Mutations in a minibinder directed at an HCP-like protein

A phenylalanine on one helix of the target, with glutamates to one side and a tyrosine and a leucine to the other, is the landmark of this binding site. The target is an HCP-like protein from Diversispora epigaea, possibly a single domain of it, and the binder is a helical miniprotein of 93 residues. Every structure and outcome described here comes from computer prediction, and none from laboratory measurement.

Target sequence: MCYEDGIGTIKDEEKAFQWYLKSAEGGYSNAQFNLAVCYDNGIGTIKDEEKTFQWYLKSAEGGDIKGQCNLAICYDNGIGTIKDEEKAFQWYLKSAEGGILKDNTILPYVMIMGLEP

Starting binder sequence: MSKITLEQVVRVILKGDPDNIYNLGKAMALSGKSAEELEELLFNSFVVSVNYFDDLEVLREFLEILVYILKRRRGDFDVDVDEMFEKILAKKQ

A model of the two together, with the target as the first chain:
Amino acid sequence: MCYEDGIGTIKDEEKAFQWYLKSAEGGYSNAQFNLAVCYDNGIGTIKDEEKTFQWYLKSAEGGDIKGQCNLAICYDNGIGTIKDEEKAFQWYLKSAEGGILKDNTILPYVMIMGLEP
Amino acid sequence: MSKITLEQVVRVILKGDPDNIYNLGKAMALSGKSAEELEELLFNSFVVSVNYFDDLEVLREFLEILVYILKRRRGDFDVDVDEMFEKILAKKQ
Repeated sequence: MCYEDGIGTIKDEEKAFQWYLKSAEGGYSNAQFNLAVCYDNGIGTIKDEEKTFQWYLKSAEGGDIKGQCNLAICYDNGIGTIKDEEKAFQWYLKSAEGGILKDNTILPYVMIMGLEP
Repeated sequence: MSKITLEQVVRVILKGDPDNIYNLGKAMALSGKSAEELEELLFNSFVVSVNYFDDLEVLREFLEILVYILKRRRGDFDVDVDEMFEKILAKKQ
């Protein structure tokens, strides 16, 4: 259980950051997402928008749906990158479609209704 | 920009995952589609999915998210969500 006071919370946050950093460098996309959150909010580290963007990008490319959504937010608002609404659109759409292409139960409904793939 | 299609909307709605539905709403807000185009797309998507989708609360949430995002994005989009949802349900026949 995490305590919310500043002194105890700071030390626990630094330990959490180090665990996320180690896991993220190991290639786990959900850890890369959590590491980006740490940089975004200054959890266990100094807030850093460029690292926020870079780790959301790695997480998103690894297929993490939350990473894809937050990368879209970065492009939409210019966080650690130049604002780019076209890329924001593409990443929001990809996040929305996460997992659907692997779900065979949806495709039959689409085919029955005569919808294009 | 990539085209948002009826198939994509139907797939996301039928999946029923709130995170996917929210992200579709953000993509729709950025698509450049008019409020009328989005309303027609949502209506057609609901009509298509209504016989395959048992949770009207998820569909209601999807509509609320899209209308909220559209109002924030366009500024002049004034839609009564309750009235629109009732019209959509009434046409499910």

In the starting model, the binder's second helix lies across the target's Phe89, Tyr92, Leu93 and Ala96, and its N-terminal loop reaches Glu86, Phe89 and Gln90. All mutations are in the binder. Each mutant is made from the best design so far and compared with it, and its mutations are carried forward only if it improves on that design.

The first mutant, p.Leu24Trp, is a much poorer predicted binder than the starting design. Leu24, in the second helix, only grazes the target's Leu93 and Ala96, and with tryptophan there the binder can no longer be placed reliably. So light a contact need not mean spare room: the position may depend on the shape of leucine, either beside the target or within the binder's own fold.

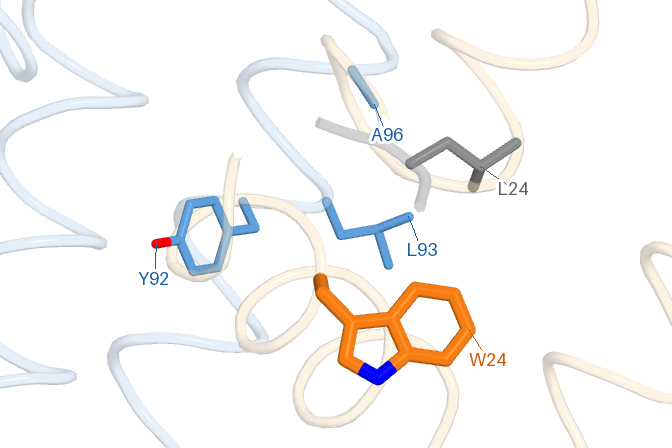
The p.Leu24Trp mutation, overlaid on the earlier pose near target Tyr92, Leu93 and Ala96, with the old side chain gray, the new one orange and target residues blue. These views use one predicted model apiece and draw its polar contacts as dashes; a bond that most other predictions lack is treated as absent in the text.

The mutation p.Met1Glu is expected to enhance affinity. Met1, at the tip of the N-terminal loop, rests against the target's Glu86, whereas the new glutamate makes no lasting contact. Losing a contact does not by itself explain the gain, so the cause remains open. This mutant becomes the best design so far.

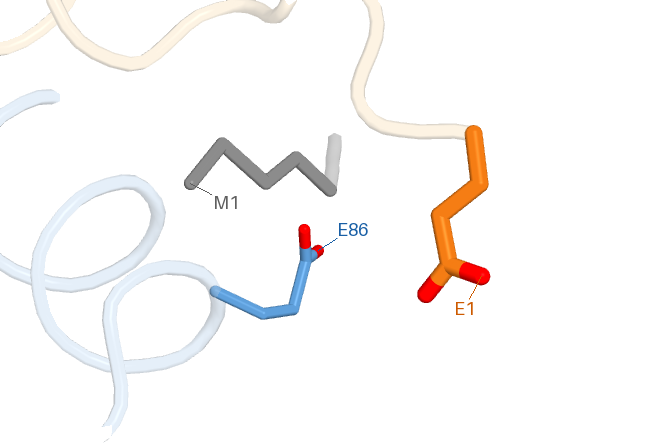
The p.Met1Glu mutation beside target Glu86, with the old binder overlaid on the new pose.

With p.Tyr22Lys, a large reduction in affinity is expected. Tyr22, in the second helix, has no consistent contact with the target at this stage, yet the lysine mutant yields no dependable model of the complex. The contacts give no reason, although the aromatic ring may provide packing that a flexible, charged chain cannot.

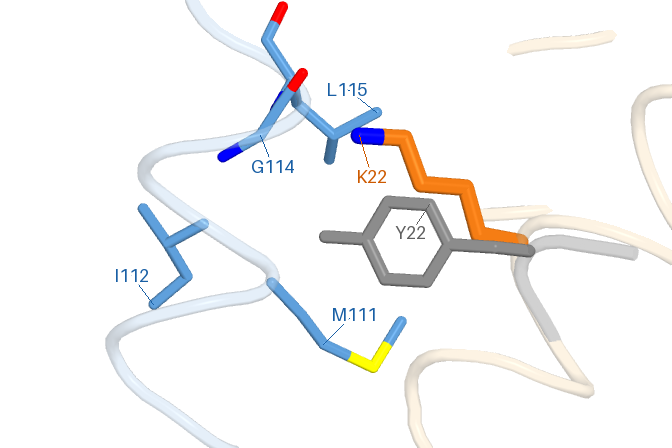
The p.Tyr22Lys mutation, overlaid on the earlier pose near target Met111, Ile112, Gly114 and Leu115.

The p.Leu30Arg mutant is a far poorer predicted binder. Leu30, also in the second helix, nestles among the target's Glu85, Ala88, Phe89 and Tyr92, and the placement of the binder becomes uncertain once it is replaced. Arginine might seem a good partner for Glu85, but the rest of this patch is largely nonpolar and probably suits a compact hydrocarbon side chain better.

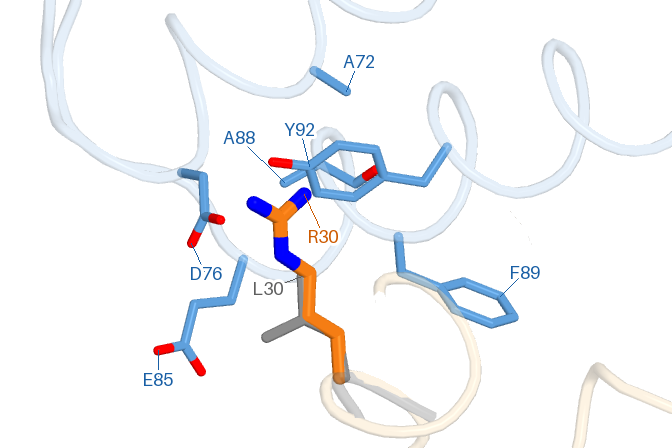
The p.Leu30Arg mutation, overlaid on the earlier pose near target Asp76, Glu85, Ala88, Phe89 and Tyr92.

Predicted affinity is essentially unchanged by p.Glu1Leu. Neither glutamate nor leucine engages the target consistently from the end of the loop. Since a nonpolar residue does about as well, negative charge is unlikely to be why glutamate improved on methionine. Glu1 is retained.

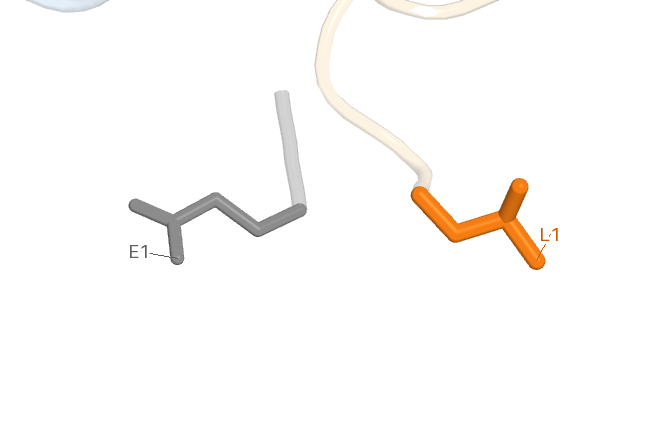
The p.Glu1Leu mutation, with the old binder overlaid on the new pose and no target residue near enough to draw.

The double mutant p.Asp17Glu/p.Leu30Ala is expected to reduce affinity sharply, and no reliable binding geometry emerges. Asp17 sits in the loop before the second helix without a regular target partner, and glutamate preserves its charge. Alanine at position 30 removes most of the side chain that met the target's Glu85, Ala88, Phe89 and Tyr92. That lost packing is the likelier cause, but the two mutations are not tested apart.

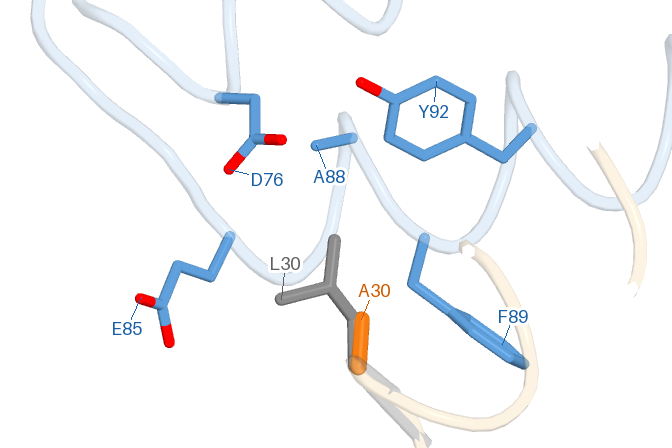
The p.Leu30Ala mutation, overlaid on the earlier pose near target Asp76, Glu85, Ala88, Phe89 and Tyr92.

Combining p.Asp19Thr/p.Glu61Leu gives a much poorer predicted binder. Position 19, at the start of the second helix, and position 61, in the fourth, have no stable target contact before or after, yet the binder settles differently on the target. Direct contacts do not explain this. Aspartate often stabilizes the start of a helix and glutamate suits a solvent-facing surface, so an effect on the binder's own structure is possible.

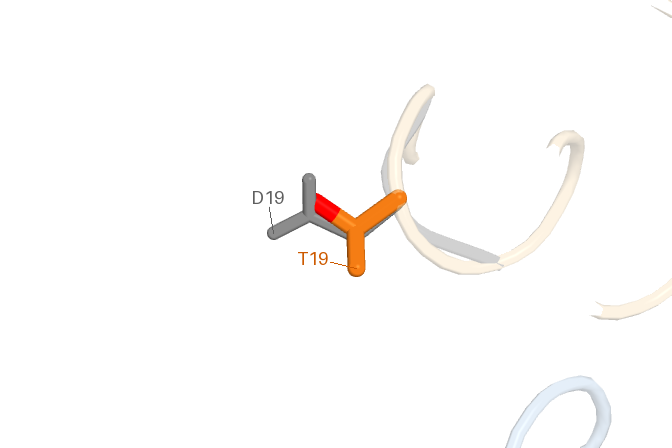
The p.Asp19Thr mutation, with the old binder overlaid on the new pose and no target residue within drawing range.

The p.Tyr68Phe mutant is about as good a predicted binder as the best design so far, and is not carried forward. The mutation removes a hydroxyl group from the fourth helix while keeping the ring. Neither residue holds a contact with the target, and the hydroxyl appears dispensable.

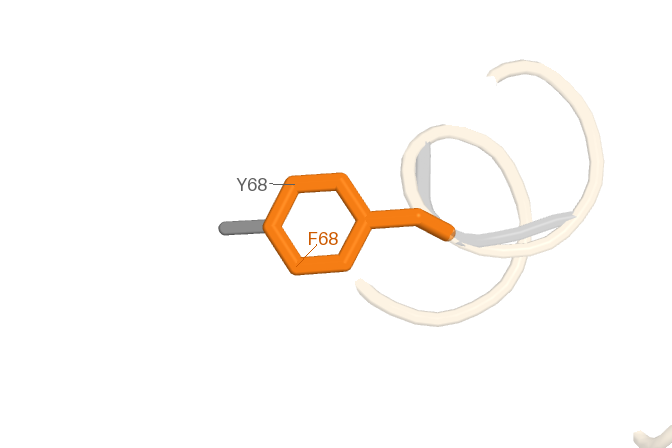
The p.Tyr68Phe mutation, with the old binder overlaid on the new pose and no target residue close by.

Affinity is expected to fall with p.Asn20Asp. Asn20, early in the second helix, lies against the target's Ala96 and forms a hydrogen bond to its backbone. Aspartate keeps the packing but loses the bond, and the binder moves on the target. An asparagine amide can donate a hydrogen bond to a backbone carbonyl and a charged carboxylate cannot, which plausibly accounts for the decline. A new hydrogen bond from the binder's Lys15 to the backbone of the target's Gly98 does not compensate.

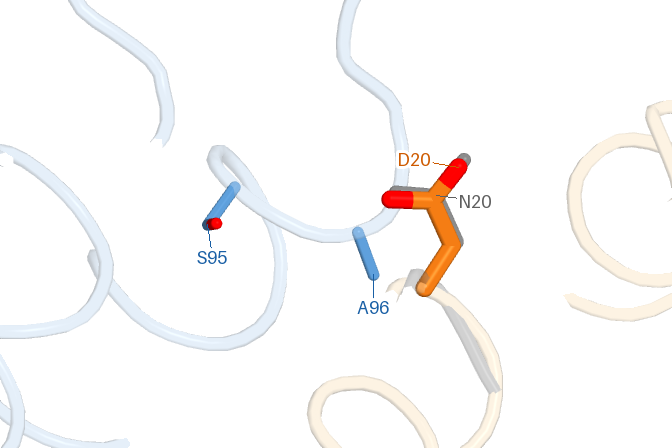
The p.Asn20Asp mutation near target Ser95 and Ala96, with the old binder overlaid on the new pose.

The p.Ser2Arg mutant is a better predicted binder. From the N-terminal loop, Ser2 touches only the target's Phe89. Arginine keeps that contact and extends to Glu85 and Glu86, forming salt bridges with both. Its long stem and positive tip seem well matched to an aromatic ring bordered by acids. Elsewhere, the binder's Leu6 gains contact with the target's Leu115, while the binder's Ser31 loses contact with Phe89. The best design so far now carries Glu1 and Arg2.

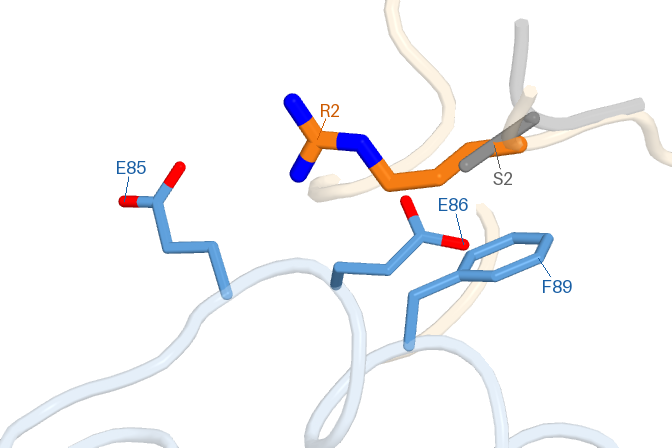
The p.Ser2Arg mutation near target Glu85, Glu86 and Phe89, with the old binder overlaid on the new pose.

The pair p.Ala27Met/p.Leu30His is expected to reduce affinity greatly. Both positions lie on the binding face of the second helix, where Ala27 fits against the target's Phe89, Tyr92 and Leu93 and Leu30 against Glu85, Ala88, Phe89 and Tyr92. The mutant has no trustworthy placement. Methionine may hold the helices apart where alanine lets them meet, and histidine brings a polar ring to the leucine's patch. Either could be responsible.

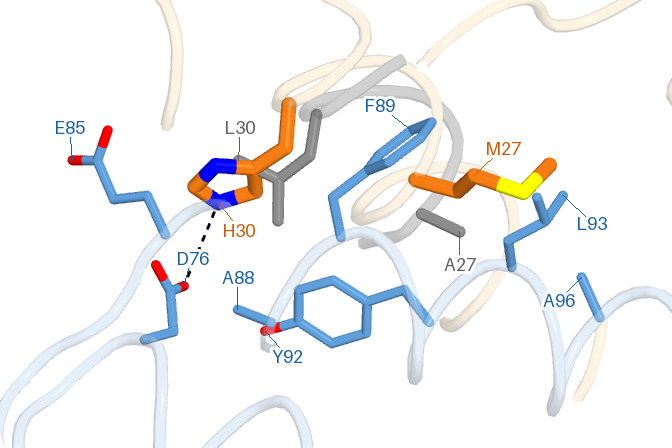
The p.Ala27Met/p.Leu30His mutations, with target Asp76, Glu85, Ala88, Phe89, Tyr92, Leu93 and Ala96.

A better predicted binder results from p.Asn23Ala/p.Phe53Met. Asn23, in the second helix, contacts the target's Cys69, Ser95 and Ala96 and forms a hydrogen bond with Ser95. Alanine gives up that bond and the Cys69 contact but stays against Ser95 and Ala96. Meanwhile, the binder's Asn20 gains hydrogen bonds to the backbone of those same residues, and its Gln8 gains packing against the target's Glu97. A smaller, helix-favoring residue may let the second helix seat more snugly. Position 53, in a loop, has no persistent target contact with either side chain, but its contribution cannot be separated out. Both mutations join the best design so far.

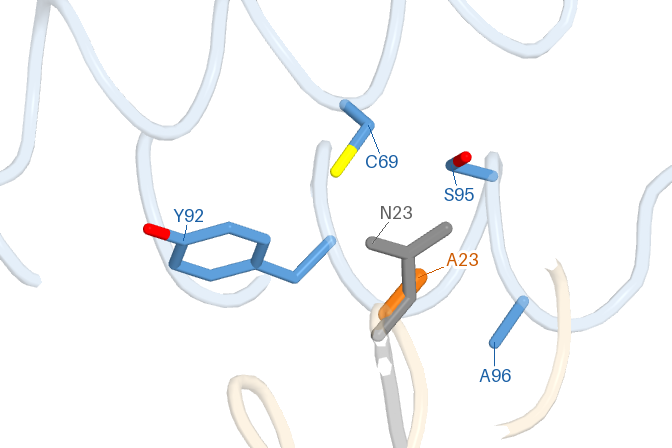
The p.Asn23Ala mutation, with target Cys69, Tyr92, Ser95 and Ala96.

The conservative mutation p.Leu24Met is expected to reduce affinity markedly. Leu24 now only brushes the target's Ala96, yet methionine leaves the complex poorly defined, as tryptophan did. Methionine is close to leucine in size, so bulk alone cannot explain both results. The branched shape of leucine may matter, though the target contacts do not show why.

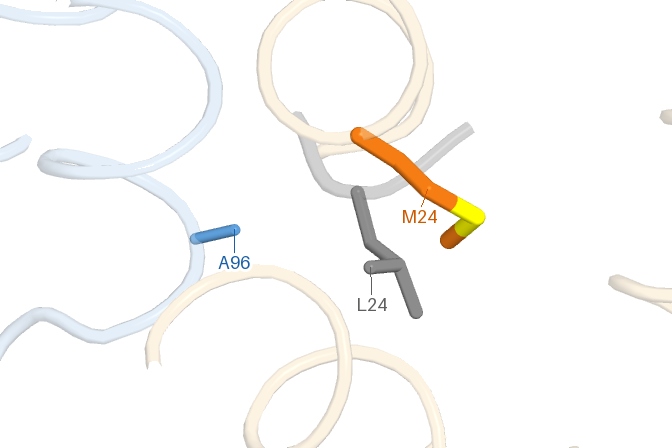
The p.Leu24Met mutation, overlaid on the earlier pose beside target Ala96.

The p.Glu1Leu/p.Ala23Leu mutant is a far poorer predicted binder, with no convincing position on the target. Glu1 makes only a glancing contact with the target's Gln90, and leucine there made little difference in an earlier design. Suspicion therefore falls on position 23, where alanine lies directly against the target's Ser95 and Ala96 and leucine probably needs more room than is available.

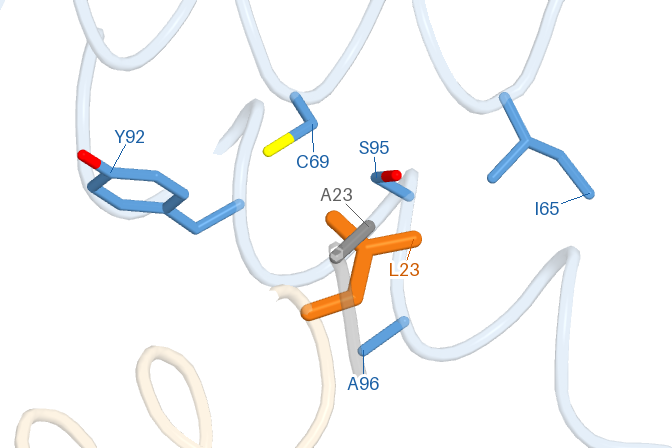
The p.Ala23Leu mutation, with target Ile65, Cys69, Tyr92, Ser95 and Ala96.

A steep drop in affinity is expected from p.Arg2Tyr/p.Leu30Tyr. Tyr2 still touches the target's Phe89 but loses the salt bridges with Glu85 and Glu86. Tyr30 retains contact with Glu85, Phe89 and Tyr92, leaves Ala88, and reaches Asp76 with a hydrogen bond. The binder's Tyr52 also parts from the target's Tyr109. The new hydrogen bond apparently cannot offset the lost charge pairing and altered packing, although the share of each mutation is unknown.

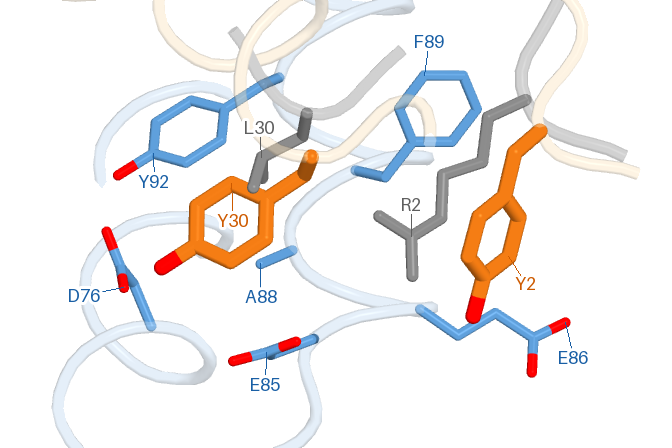
The p.Arg2Tyr/p.Leu30Tyr mutations, with target Asp76, Glu85, Glu86, Ala88, Phe89 and Tyr92.

Introducing p.Glu7Pro makes a much poorer predicted binder. Glu7, in the first helix, leans on the target's Leu107, and the proline mutant cannot be positioned with confidence. Proline lacks the backbone amide hydrogen used in helical bonding, so it may distort this helix as well as removing the glutamate's contact.

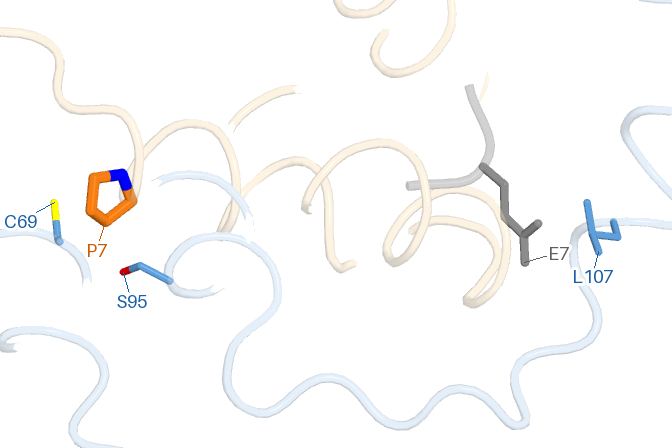
The p.Glu7Pro mutation, overlaid on the earlier pose near target Cys69, Ser95 and Leu107.

No appreciable change in affinity is expected from p.Glu1Ser, and Glu1 stays. The glutamate skims the target's Gln90, while serine makes an equally marginal contact with Glu86. Together with the leucine result, this suggests that the first position has little direct role at the interface.

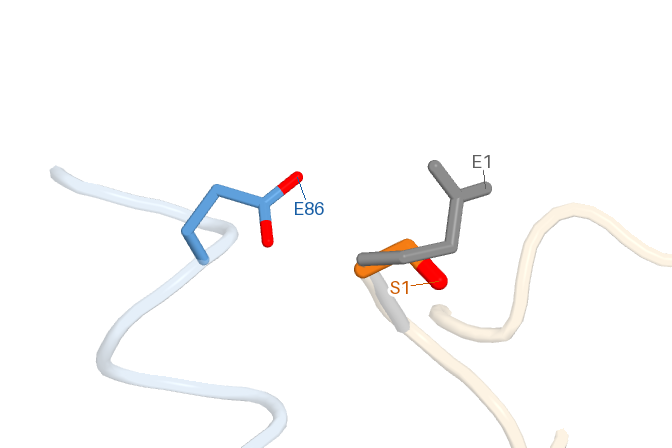
The p.Glu1Ser mutation, with target Glu86.

The mutations p.Leu14Phe/p.Leu30Gln together are expected to reduce affinity severely, and the binding arrangement becomes uncertain. Leu14, in the first helix, lightly meets the target's Ile106, and phenylalanine adds bulk there. Glutamine at position 30 presents a polar amide to Ala88, Phe89 and Tyr92 of the target. The outcome agrees with a preference for leucine at position 30, but Phe14 may also contribute.

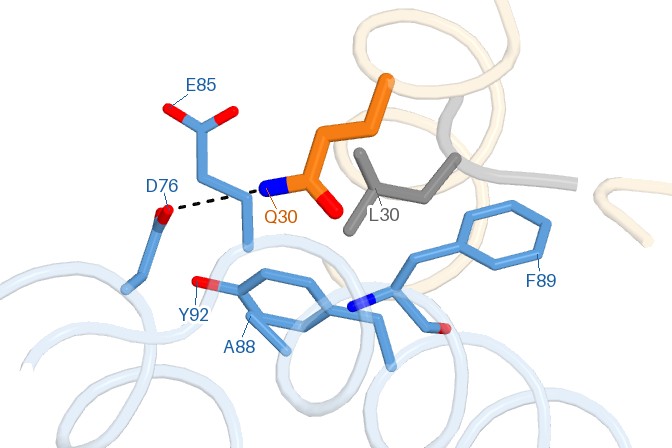
The p.Leu30Gln mutation, with target Asp76, Glu85, Ala88, Phe89 and Tyr92.

The p.Leu24Tyr mutant is a considerably poorer predicted binder. Leucine's slight contact with the target's Ala96 gives way to a model with no settled interface. Tryptophan, methionine and tyrosine thus fare alike here, which suggests that leucine provides a specific fit, perhaps one that supports the second helix.

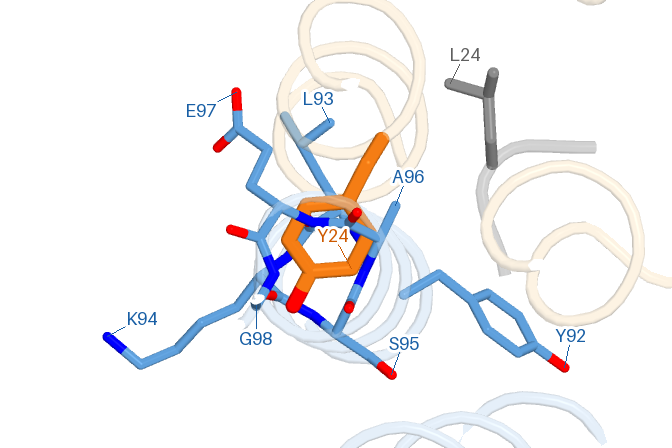
The p.Leu24Tyr mutation, overlaid on the earlier pose near target Tyr92, Leu93, Ser95, Ala96 and Glu97.

The best design overall is p.Met1Glu/p.Ser2Arg/p.Asn23Ala/p.Phe53Met. It is a far better predicted binder than the starting design, and its interface is modelled with confidence.

Final binder sequence: ERKITLEQVVRVILKGDPDNIYALGKAMALSGKSAEELEELLFNSFVVSVNYMDDLEVLREFLEILVYILKRRRGDFDVDVDEMFEKILAKKQ

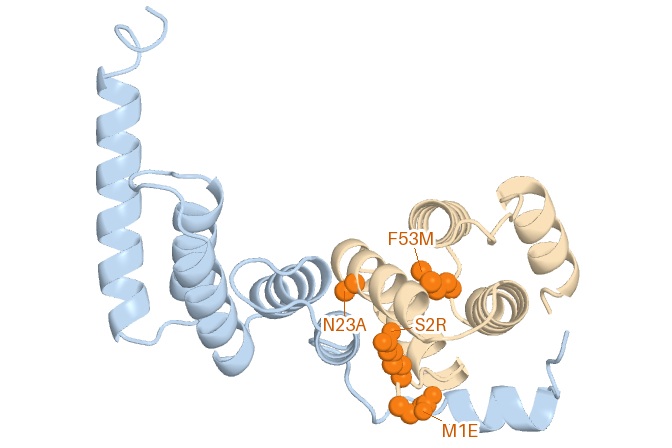
The whole final complex, with the target pale blue, the binder pale orange and side chains that differ from the start as orange spheres.

The predictions favor a binder whose second helix fits closely over the target's Phe89, Tyr92, Leu93, Ser95 and Ala96. They favor leucine at binder position 30, against Ala88, Phe89 and Tyr92, and small alanines at 23 and 27, although the evidence for the alanines comes from double mutants. At position 20 they favor a hydrogen bond donor, asparagine, which in the final model reaches the backbone of the target's Ser95, Ala96 and Gly98. At position 2 they favor arginine, spanning Phe89 and the acidic Glu85 and Glu86.

Around this center, the binder's Val10, Arg11 and Val12 cover a stretch of the target that includes Ile100 and Ile106, its Gln8 bonds to the target's Glu97, and its Arg73 pairs with the target's Asp76. These contacts are not tested by mutation. The predictions argue against replacing the binder's Leu24 or Leu30, enlarging Ala23 or Ala27, placing an acid at 20 or a lysine at 22, and putting proline at 7 in the first helix. Position 1 accepts glutamate, leucine or serine and position 68 either tyrosine or phenylalanine, but sparse contact with the target is no assurance that a binder residue can be changed freely.